The target is a pentapeptide repeat protein from Oscillatoriales.

Target sequence: MQKLTDQDLWRNYVNGQRDFVKIEIVRANLFEVDLRNIQLVASRLIKVYMPYANLSYANLSNTEIIESEFGDVKLKEGNLSDACLSHSNFYRANLRYSNLQRAQLSDVNLQAADLYNADLQDAYLVNVDLQGANLEGAQIEKAIFIGCNLFRAKGVNLSPEQCDRTIGPNGFM

Starting nanobody, numbered sequentially rather than by an antibody scheme: QLQLVESGGGLVQAGGSMRLSCAASRNIRRYIMGWHRQAPGKQRELVAKIIVAEPEYADSVKGRFTISRDNTKNTVYLQMNSLKVEDTAVYYCAASEYKEQPQYWGQGTQVTVSS

Predicted complex (target, then binder):
């Protein structure tokens, strides 16, 4: 896996590179950076600081995002299928129309995130905070919610088979 | 179809440590992975399981055993510390779907803890 700095990533991106498959970025500052359409397939982002960054149309499939700050990130129509997100902050992230199929989220903050029409089929969400999130139109078939908080989330109705130790939109388990 | 192969067992003195590994023949991302054990003359019992990154342990091993998984290597681990003679058993790796009984089992690996 090729290691890149934030400066390497940005330099290559502005020079027209979009394919960053199987790269590792650690302790990077990418605040408000524009990385639309970037292909980060099977990459690792560790302790990355990306608040307000624009990753619309990005391909993050099979990517690991660990201990990172993605508050207010734009991920509209992003591909996060089979991604693993852990110990990371996506507060108010724009995930409209995104693909999160089979994604695995552990200890992730998605409070007030916009998941309108997102595809969460077959995803596992463990200890995820979804308070106030917009899930209208989201596909959640076979998604599993363990230890999650969906208080005041919109557009979501979990079956008993889909959840354990999870607070529903009305504040009840 | 999913094949599980345990390794890492053997003989260890009480108070010692041992790490078990379970290699899977294909992607284990969607499976709940677990370790079970069977002491001579006893029923097989759950030791630990891990759902995504969330572990659960039997009371008898809490604080001494740690389960972990590496989905990129299709491998599950059991770190066993502060081993006791009563931990002696054949240890089995298992895989199941959420809220299902285990569907796939390894052949087992012997762990023997001597006083």
């Amino acid at each position: 896996m090729q290691k890149l700095t934030d400066q390497d990533l940005w330099r290559n991106y502005v020079n027209g590179q979009r394919d960053f498959v199987k790269i590792e970025i650690v302790r990077a500052n990418l605040f408000e950076v524009d990385l639309r359409n970037i292909q980060l397939v099977a990459s690792r982002l560790i302790k990355v600081y990306m608040p307000y960054a624009n990753l619309s149309y990005a391909n993050l499939s099979n990517t690991e995002i660990i201990e990172s700050e993605f508050g207010d990130v734009k991920l509209k129509e992003g591909n996060l299928s089979d991604a693993c997100l852990s110990h990371s902050n996506f507060y108010r992230a724009n995930l409209r129309y995104s693909n999160l199929q089979r994604a695995q989220l552990s200890d992730v903050n998605l409070q007030a995130a916009d998941l309108y029409n997102a595809d969460l089929q077959d995803a596992y969400l463990v200890n995820v905070d979804l308070q106030g999130a917009n899930l209208e139109g989201a596909q959640i078939e076979k998604a599993i919610f363990i230890g999650c908080n969906l208080f005041r989330a919109k557009g979501v109705n979990l079956s008993p088979e889909q959840c354990d130790r999870t607070i529903g939109p009305n504040g009840f388990m | 179809q999913l094949q599980l192969v345990e390794s890492g067992g053997g003989l260890v003195q009480a108070g010692g440590s041992m790490r078990l590994s379970c290699a899977a023949s294909r992607n284990i991302r969607r499976y709940i992975m677990g370790w079970h054990r069977q002491a001579p003359g006893k029923q097989r019992e759950l030791v630990a399981k891990i759902i995504v990154a969330e572990p659960e342990y039997a009371d008898s091993v809490k604080g001494r055993f740690t389960i972990s998984r590496d989905n990129t290597k299709n491998t599950v681990y059991l770190q066993m510390n502060s081993l006791k003679v009563e931990d002696t058993a054949v240890y089995y790796c298992a895989a199941s779907e959420y809220k299902e009984q285990p569907q796939y089992w390894g052949q087992g690996t012997q762990v023997t803890v001597s006083s």

Every structure and outcome described here is a computational prediction, and none comes from an experiment.

## Mutant 1: K99D

Lys99, in the binder's CDR3 loop, hydrogen-bonds to the target backbone at Pro160 and Cys163. K99D replaces its long, positive side chain with a short, negative one. The mutant ranks worse than the starting design and cannot be placed confidently on the target. Lysine can donate hydrogen bonds to backbone carbonyl oxygens and aspartate cannot, which probably accounts for the loss.

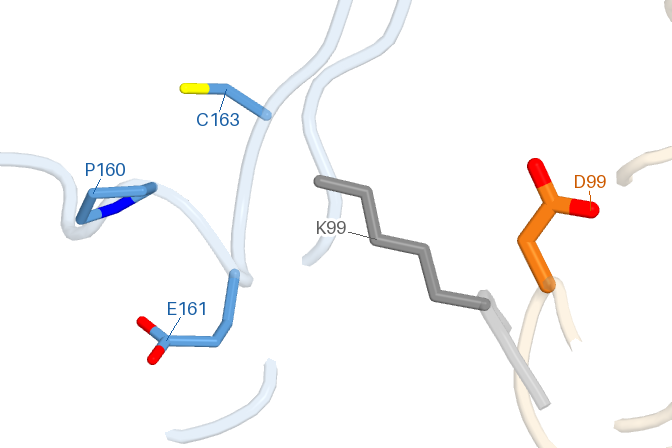
K99D laid onto the earlier design's pose, with the old side chain in gray, the new one in orange and target residues Pro160, Glu161 and Cys163 in blue. These views use one predicted model apiece and draw its polar contacts as dashes; a bond that most other predictions lack is treated as absent in the text.

## Mutant 2: K99R

K99R changes the same backbone-bonding lysine to arginine, another positive hydrogen-bond donor. Predicted binding is weaker than for the starting design, again with no reliable binding position. Charge alone seems insufficient: arginine's broad, flat end may not fit where lysine's compact amino group does.

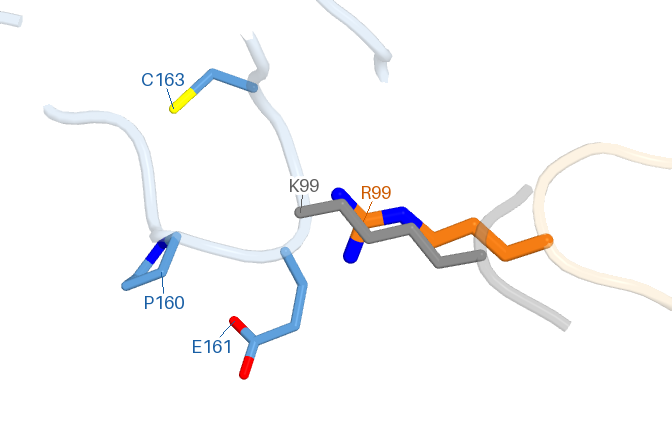
K99R beside target residues Pro160, Glu161 and Cys163.

## Mutant 3: R29I

In CDR1, Arg29 lies against the target's Asp82 and Gln104. It forms a salt bridge with Asp82 and a hydrogen bond to that residue's backbone, while its own backbone bonds to Gln104. R29I substitutes a branched hydrocarbon, and the mutant scores below the starting design. Its placement is uncertain, plausibly because isoleucine cannot reproduce arginine's polar side-chain interactions.

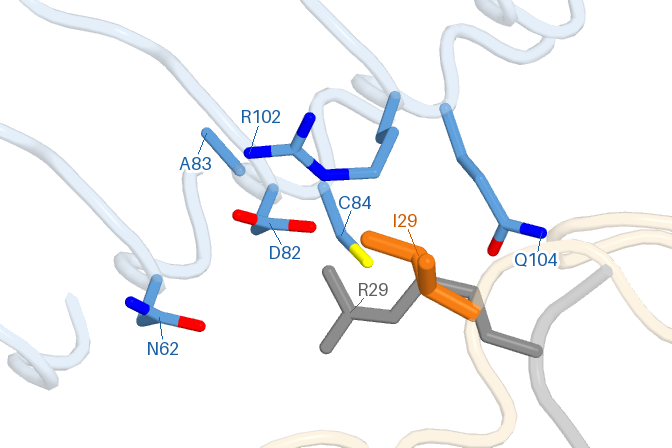
R29I with nearby target residues, including Asp82, Arg102 and Gln104.

## Mutant 4: A53L

Ala53 in CDR2 only grazes the target's Ser106, and A53L gives it a longer hydrophobic side chain. The mutant ranks about level with the starting design, which remains the best design so far. Leu53 does rest against Ser106, but added nonpolar contact with a small polar residue appears to be worth little.

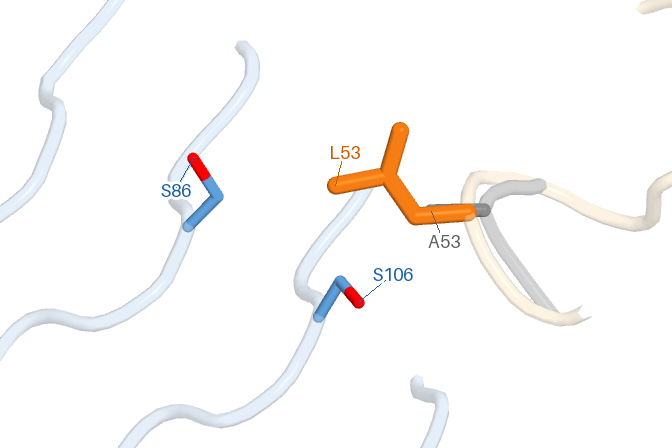
A53L near target residues Ser86 and Ser106.

## Mutant 5: E54H

Glu54, also in CDR2, touches the target's Val126 and hydrogen-bonds to Asn127. E54H exchanges its negative carboxylate for a largely neutral ring. This mutant is predicted to bind more tightly and becomes the best design so far.

His54 hydrogen-bonds to the target's Asp107 and sits against Asp107, Val126 and Asn127. The likely benefit is that a hydrogen-bond donor replaces a negative charge beside an acidic residue. Other binder residues adjust too: Arg29 gains a bond to the backbone of target Arg102, Ile51 meets Val126, and Val52 meets Ser106, while Arg30 loses its close packing with Asp122 and Tyr124.

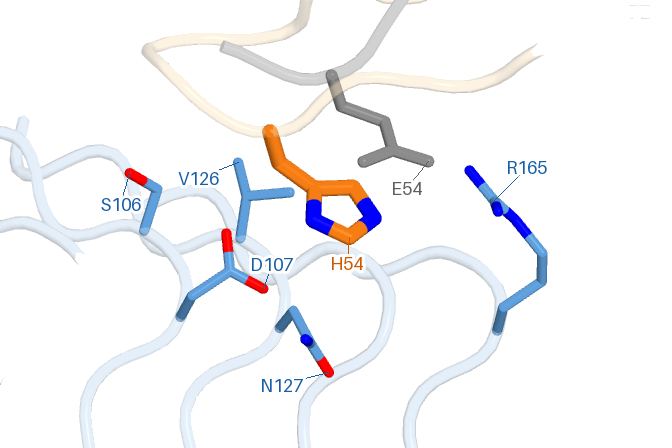
E54H among target residues Ser106, Asp107, Val126, Asn127 and Arg165.

## Mutant 6: A53V

With His54 in place, the binder's Ala53 lightly brushes target residues Ser86, His87, Ser106 and Asp107. A53V adds two methyl groups close to the backbone. The mutant ranks far worse than the best design so far and yields no dependable model of the complex. Valine branches nearer the backbone than the leucine tolerated earlier, so it may crowd the loop. Leucine was tried alongside Glu54, however, so the different neighbor could also matter.

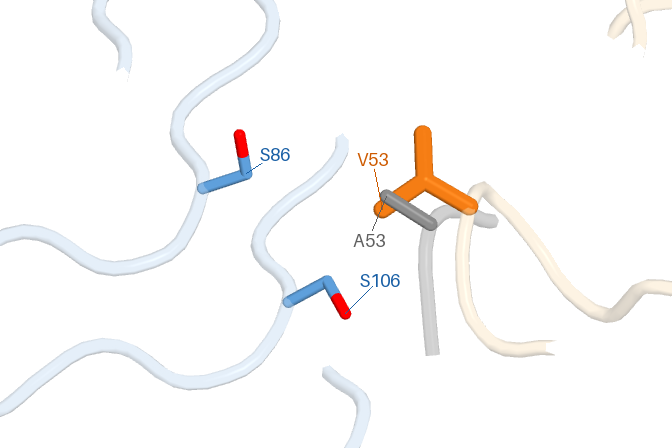
A53V near target residues Ser86 and Ser106.

## Mutant 7: K99G

In the best design so far, Lys99 hydrogen-bonds to the backbone of target Pro160. K99G removes the side chain altogether. The change is computed to be strongly unfavorable, and the binder's position becomes uncertain. Glycine may loosen CDR3, but the simplest reading of the aspartate, arginine and glycine results together is that this site depends on lysine's particular reach and tip.

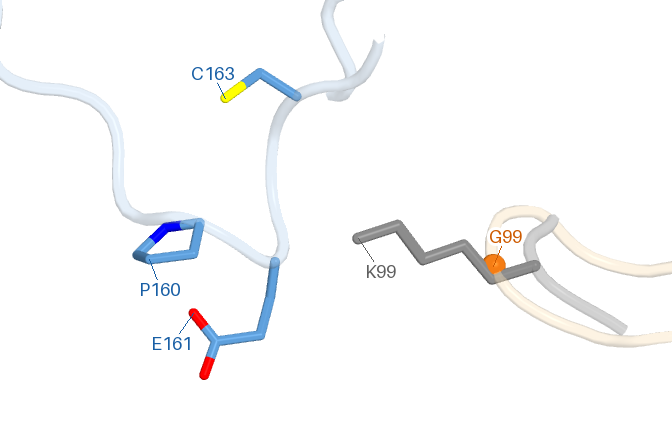
K99G beside target residues Pro160, Glu161 and Cys163.

## Mutant 8: V52Q

Val52 in CDR2 nestles among the target's Gln104, Ser106, Tyr124 and Val126. V52Q puts a longer, polar side chain there. Predicted binding is much weaker than for the best design so far, and no trustworthy arrangement of the two proteins emerges. Glutamine is probably too long for the space, and burying its amide against Tyr124 and Val126 would cost it hydrogen bonds to water.

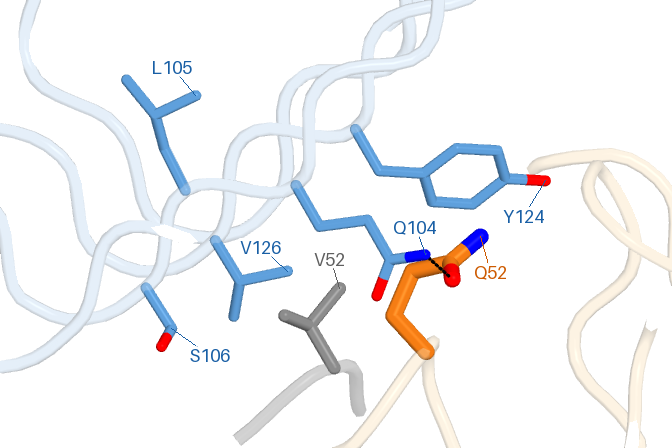
V52Q with target residues Gln104, Leu105, Ser106, Tyr124 and Val126.

## Mutant 9: Y98F

The ring of Tyr98 in CDR3 leans on the target's Ile144 and Ile146. Y98F removes only its hydroxyl group. The mutant scores above the best design so far, so Y98F is carried forward with E54H.

Phe98 keeps the isoleucine contacts and also reaches target residues Gln162, Cys163 and Asp164, while the neighboring Lys99 recovers its bond to the Cys163 backbone. Without a hydroxyl that needs room and a polar partner, the ring can probably settle more closely into this partly hydrophobic patch.

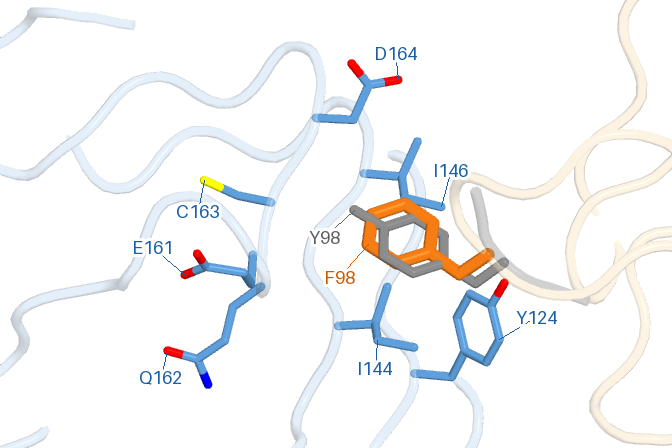
Y98F and the surrounding target residues, including Ile144, Ile146, Gln162, Cys163 and Asp164.

## Mutant 10: R30G

Arg30 in CDR1 hydrogen-bonds to the backbone of the target's Asp122, and R30G strips away its side chain. The mutant is predicted to bind more weakly than the best design so far. Gly30 makes only glancing contact with target Gln104 and Tyr124. Although the binder's Ile51 gains contact with Ile146, Arg29 loses its bonds to the target's Ala83 backbone and to Gln104. This suggests that Arg30 also helps hold its neighbor in position, a job flexible glycine would do poorly.

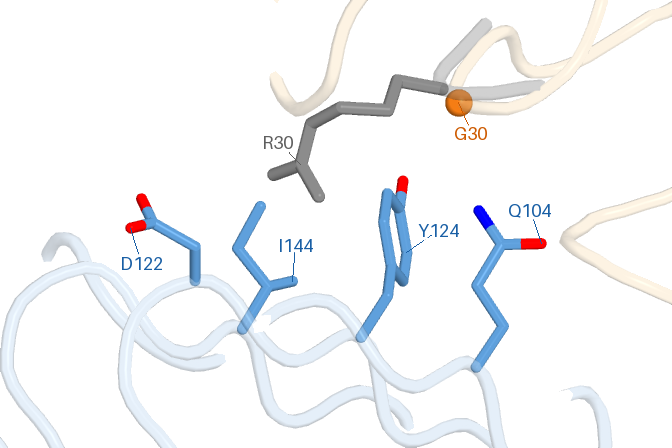
R30G near target residues Gln104, Asp122, Tyr124 and Ile144.

## Mutant 11: Q103Y

The binder's Gln103, in CDR3, has no lasting contact with the target. Q103Y introduces a large aromatic ring. Predicted binding is essentially unchanged from the best design so far, and the change is not kept. Tyr103 makes no steady contact either, so the extra surface presumably has nothing to engage.

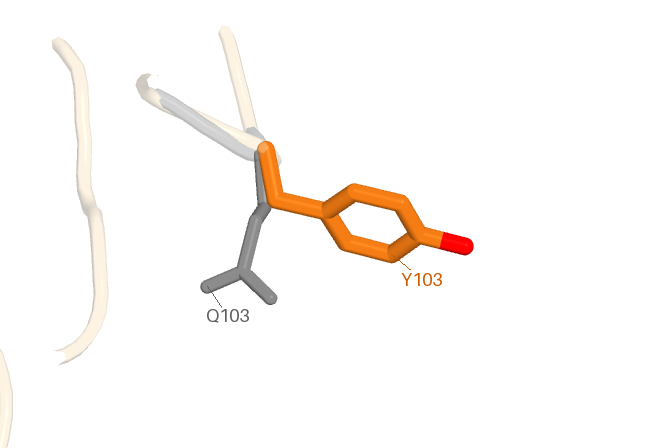
Q103Y, with no target residue close enough to be drawn.

## Mutant 12: R29Y

The binder's Arg29 now hydrogen-bonds to the target backbone at Asp82, Ala83 and Arg102, alongside its salt bridge to Asp82 and its contacts with Gln104. R29Y substitutes a large but uncharged donor. The mutant ranks worse than the best design so far. Tyr29 retains the Arg102 bond and the Gln104 contacts but loses hold of Asp82 and Ala83. A hydroxyl apparently replaces only part of what arginine's charged end provides.

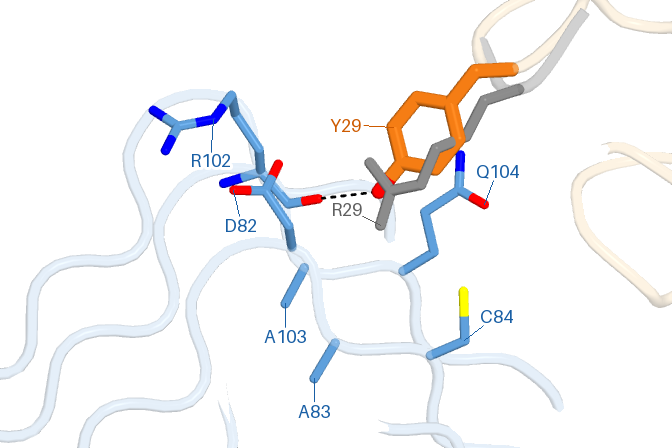
R29Y with target residues including Asp82, Ala83, Arg102 and Gln104.

## Mutant 13: R29S

R29S replaces the same arginine, which spans the target's Asp82, Ala83 and Arg102, with a small polar residue. Relative to the best design so far, the change is computed to be unfavorable. Ser29 keeps only the bond from its own backbone to target Gln104, which needs no particular side chain. Serine is probably too short to reach the other partners.

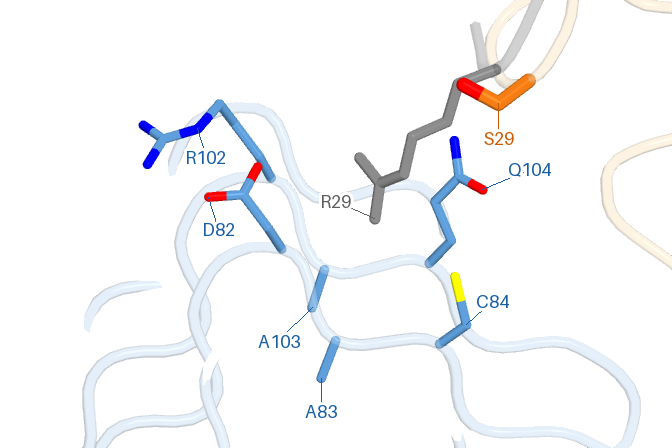
R29S near target residues including Asp82, Ala83, Arg102 and Gln104.

## Mutant 14: H54E

The binder's His54 hydrogen-bonds to target Asp107 and touches Val126 and Asn127. H54E restores the original glutamate, this time with Phe98 present. The mutant scores below the best design so far.

Glu54 bonds to target Ser106 and still touches Val126, but its negative charge sits close to Asp107. The binder's Ile51 loses contact with Tyr124 and Val126, and Val52 with Ser106, although Arg30 regains packing with Asp122. Repulsion from Asp107 may unsettle CDR2, which would explain why histidine ranks better in both backgrounds.

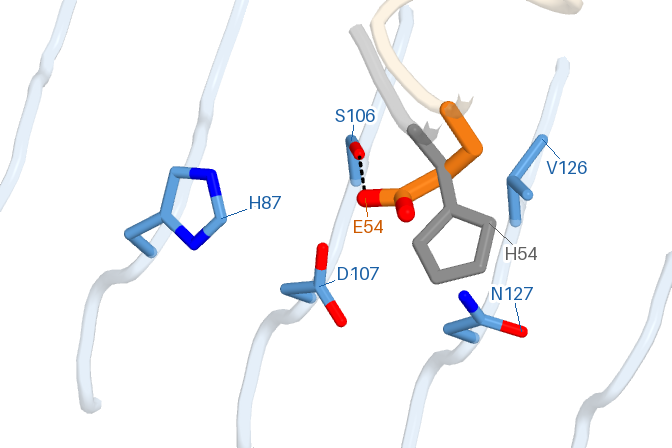
H54E among target residues His87, Ser106, Asp107, Val126 and Asn127.

## Mutant 15: V52M

V52M places a longer, flexible hydrophobic side chain where Val52 meets the target's Gln104, Ser106, Tyr124 and Val126. Predicted binding is weaker than for the best design so far. Met52 touches the same residues, and the binder even gains a His54 bond to Ser106 and Arg30 contact with Asp122, but Ile51 comes away from target Val126. Since polar glutamine and nonpolar methionine both rank worse, valine's compact shape probably matters as well as its hydrophobicity.

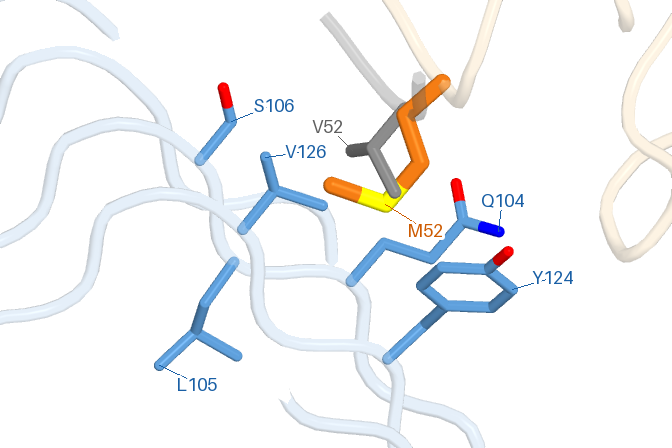
V52M with target residues Gln104, Leu105, Ser106, Tyr124 and Val126.

## Mutant 16: R29N

R29N puts a neutral amide in place of Arg29, the binder's partner for target Asp82 and the nearby backbone. The mutant ranks worse than the best design so far. Like serine, Asn29 retains only its backbone bond to target Gln104, and a new contact between binder Ile51 and target Ile146 does not compensate. Every replacement tried here lacks arginine's combination of reach and positive charge, the likely common cause.

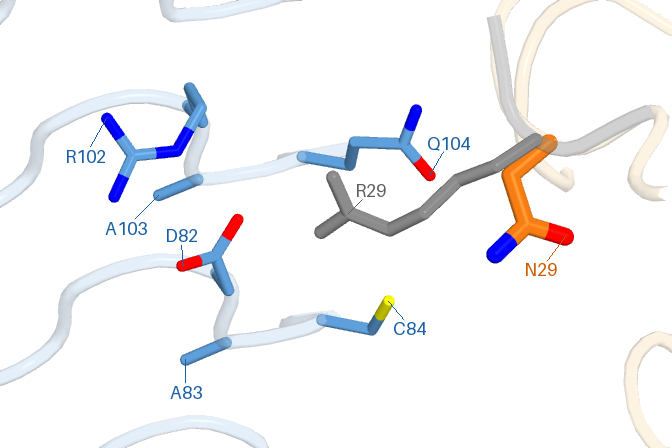
R29N beside target residues including Asp82, Ala83, Arg102 and Gln104.

## Mutant 17: P102N

The binder's Pro102, in CDR3, makes no persistent contact with the target. P102N exchanges its rigid ring for a polar side chain and a freer backbone. The mutant scores above the best design so far, and the change is kept.

Asn102 has no steady target contact either. Elsewhere, binder Arg29 loses its bond to the Ala83 backbone, and binder Lys49 comes near the like-charged target Arg165. These contacts do not explain the gain. Removing proline might let CDR3 adopt a more suitable shape, but that is conjecture.

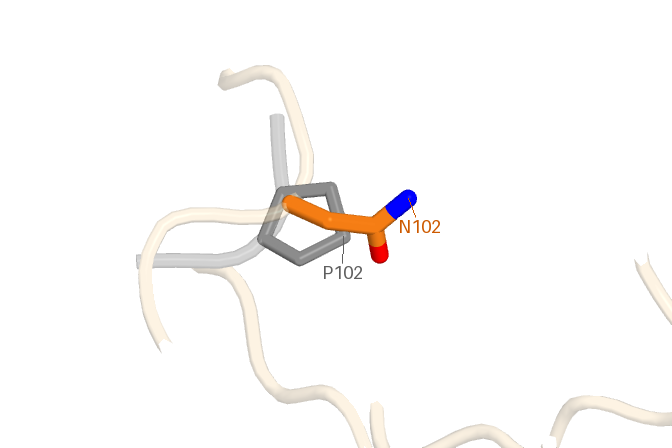
P102N, with no target residue near enough to be drawn.

## The final design

The best design overall carries E54H, Y98F and P102N. It ranks far better than the starting nanobody, and its interface is predicted with confidence.

Final sequence: QLQLVESGGGLVQAGGSMRLSCAASRNIRRYIMGWHRQAPGKQRELVAKIIVAHPEYADSVKGRFTISRDNTKNTVYLQMNSLKVEDTAVYYCAASEFKEQNQYWGQGTQVTVSS

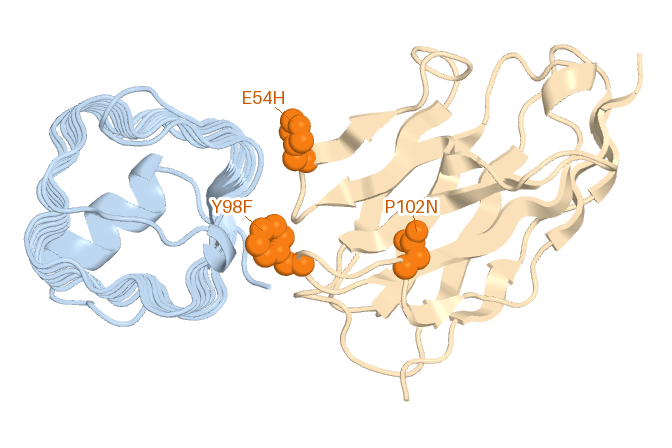
The whole final complex, with the target in pale blue, the binder in pale orange and the side chains that differ from the start as orange spheres.

## What this target wants from a binder

In CDR1, the predictions favor arginine at position 29, where a long, positive donor can pair with target Asp82 and bond to nearby backbone. They also favor Arg30, bonded to the target's Asp122 backbone, over glycine.

In CDR2, the modelled interface rests on Ile51 and a compact, hydrophobic Val52 covering target Tyr124 and Val126, with histidine at position 54 as a hydrogen-bond partner for Asp107. Binder Glu56 adds a salt bridge to target Arg165, although neither it nor Ile51 was varied.

In CDR3, the predictions favor phenylalanine at position 98 against target Ile144 and Ile146, and lysine at position 99 for the backbone of Pro160 and Cys163. Asparagine is preferred to proline at binder position 102, for reasons that remain unclear.

The same predictions argue against a negative charge beside target Asp107, longer side chains at binder position 52, valine at position 53 next to His54, and giving up Arg29 or Lys99. At position 99, even arginine, which preserves the charge, is predicted to weaken binding.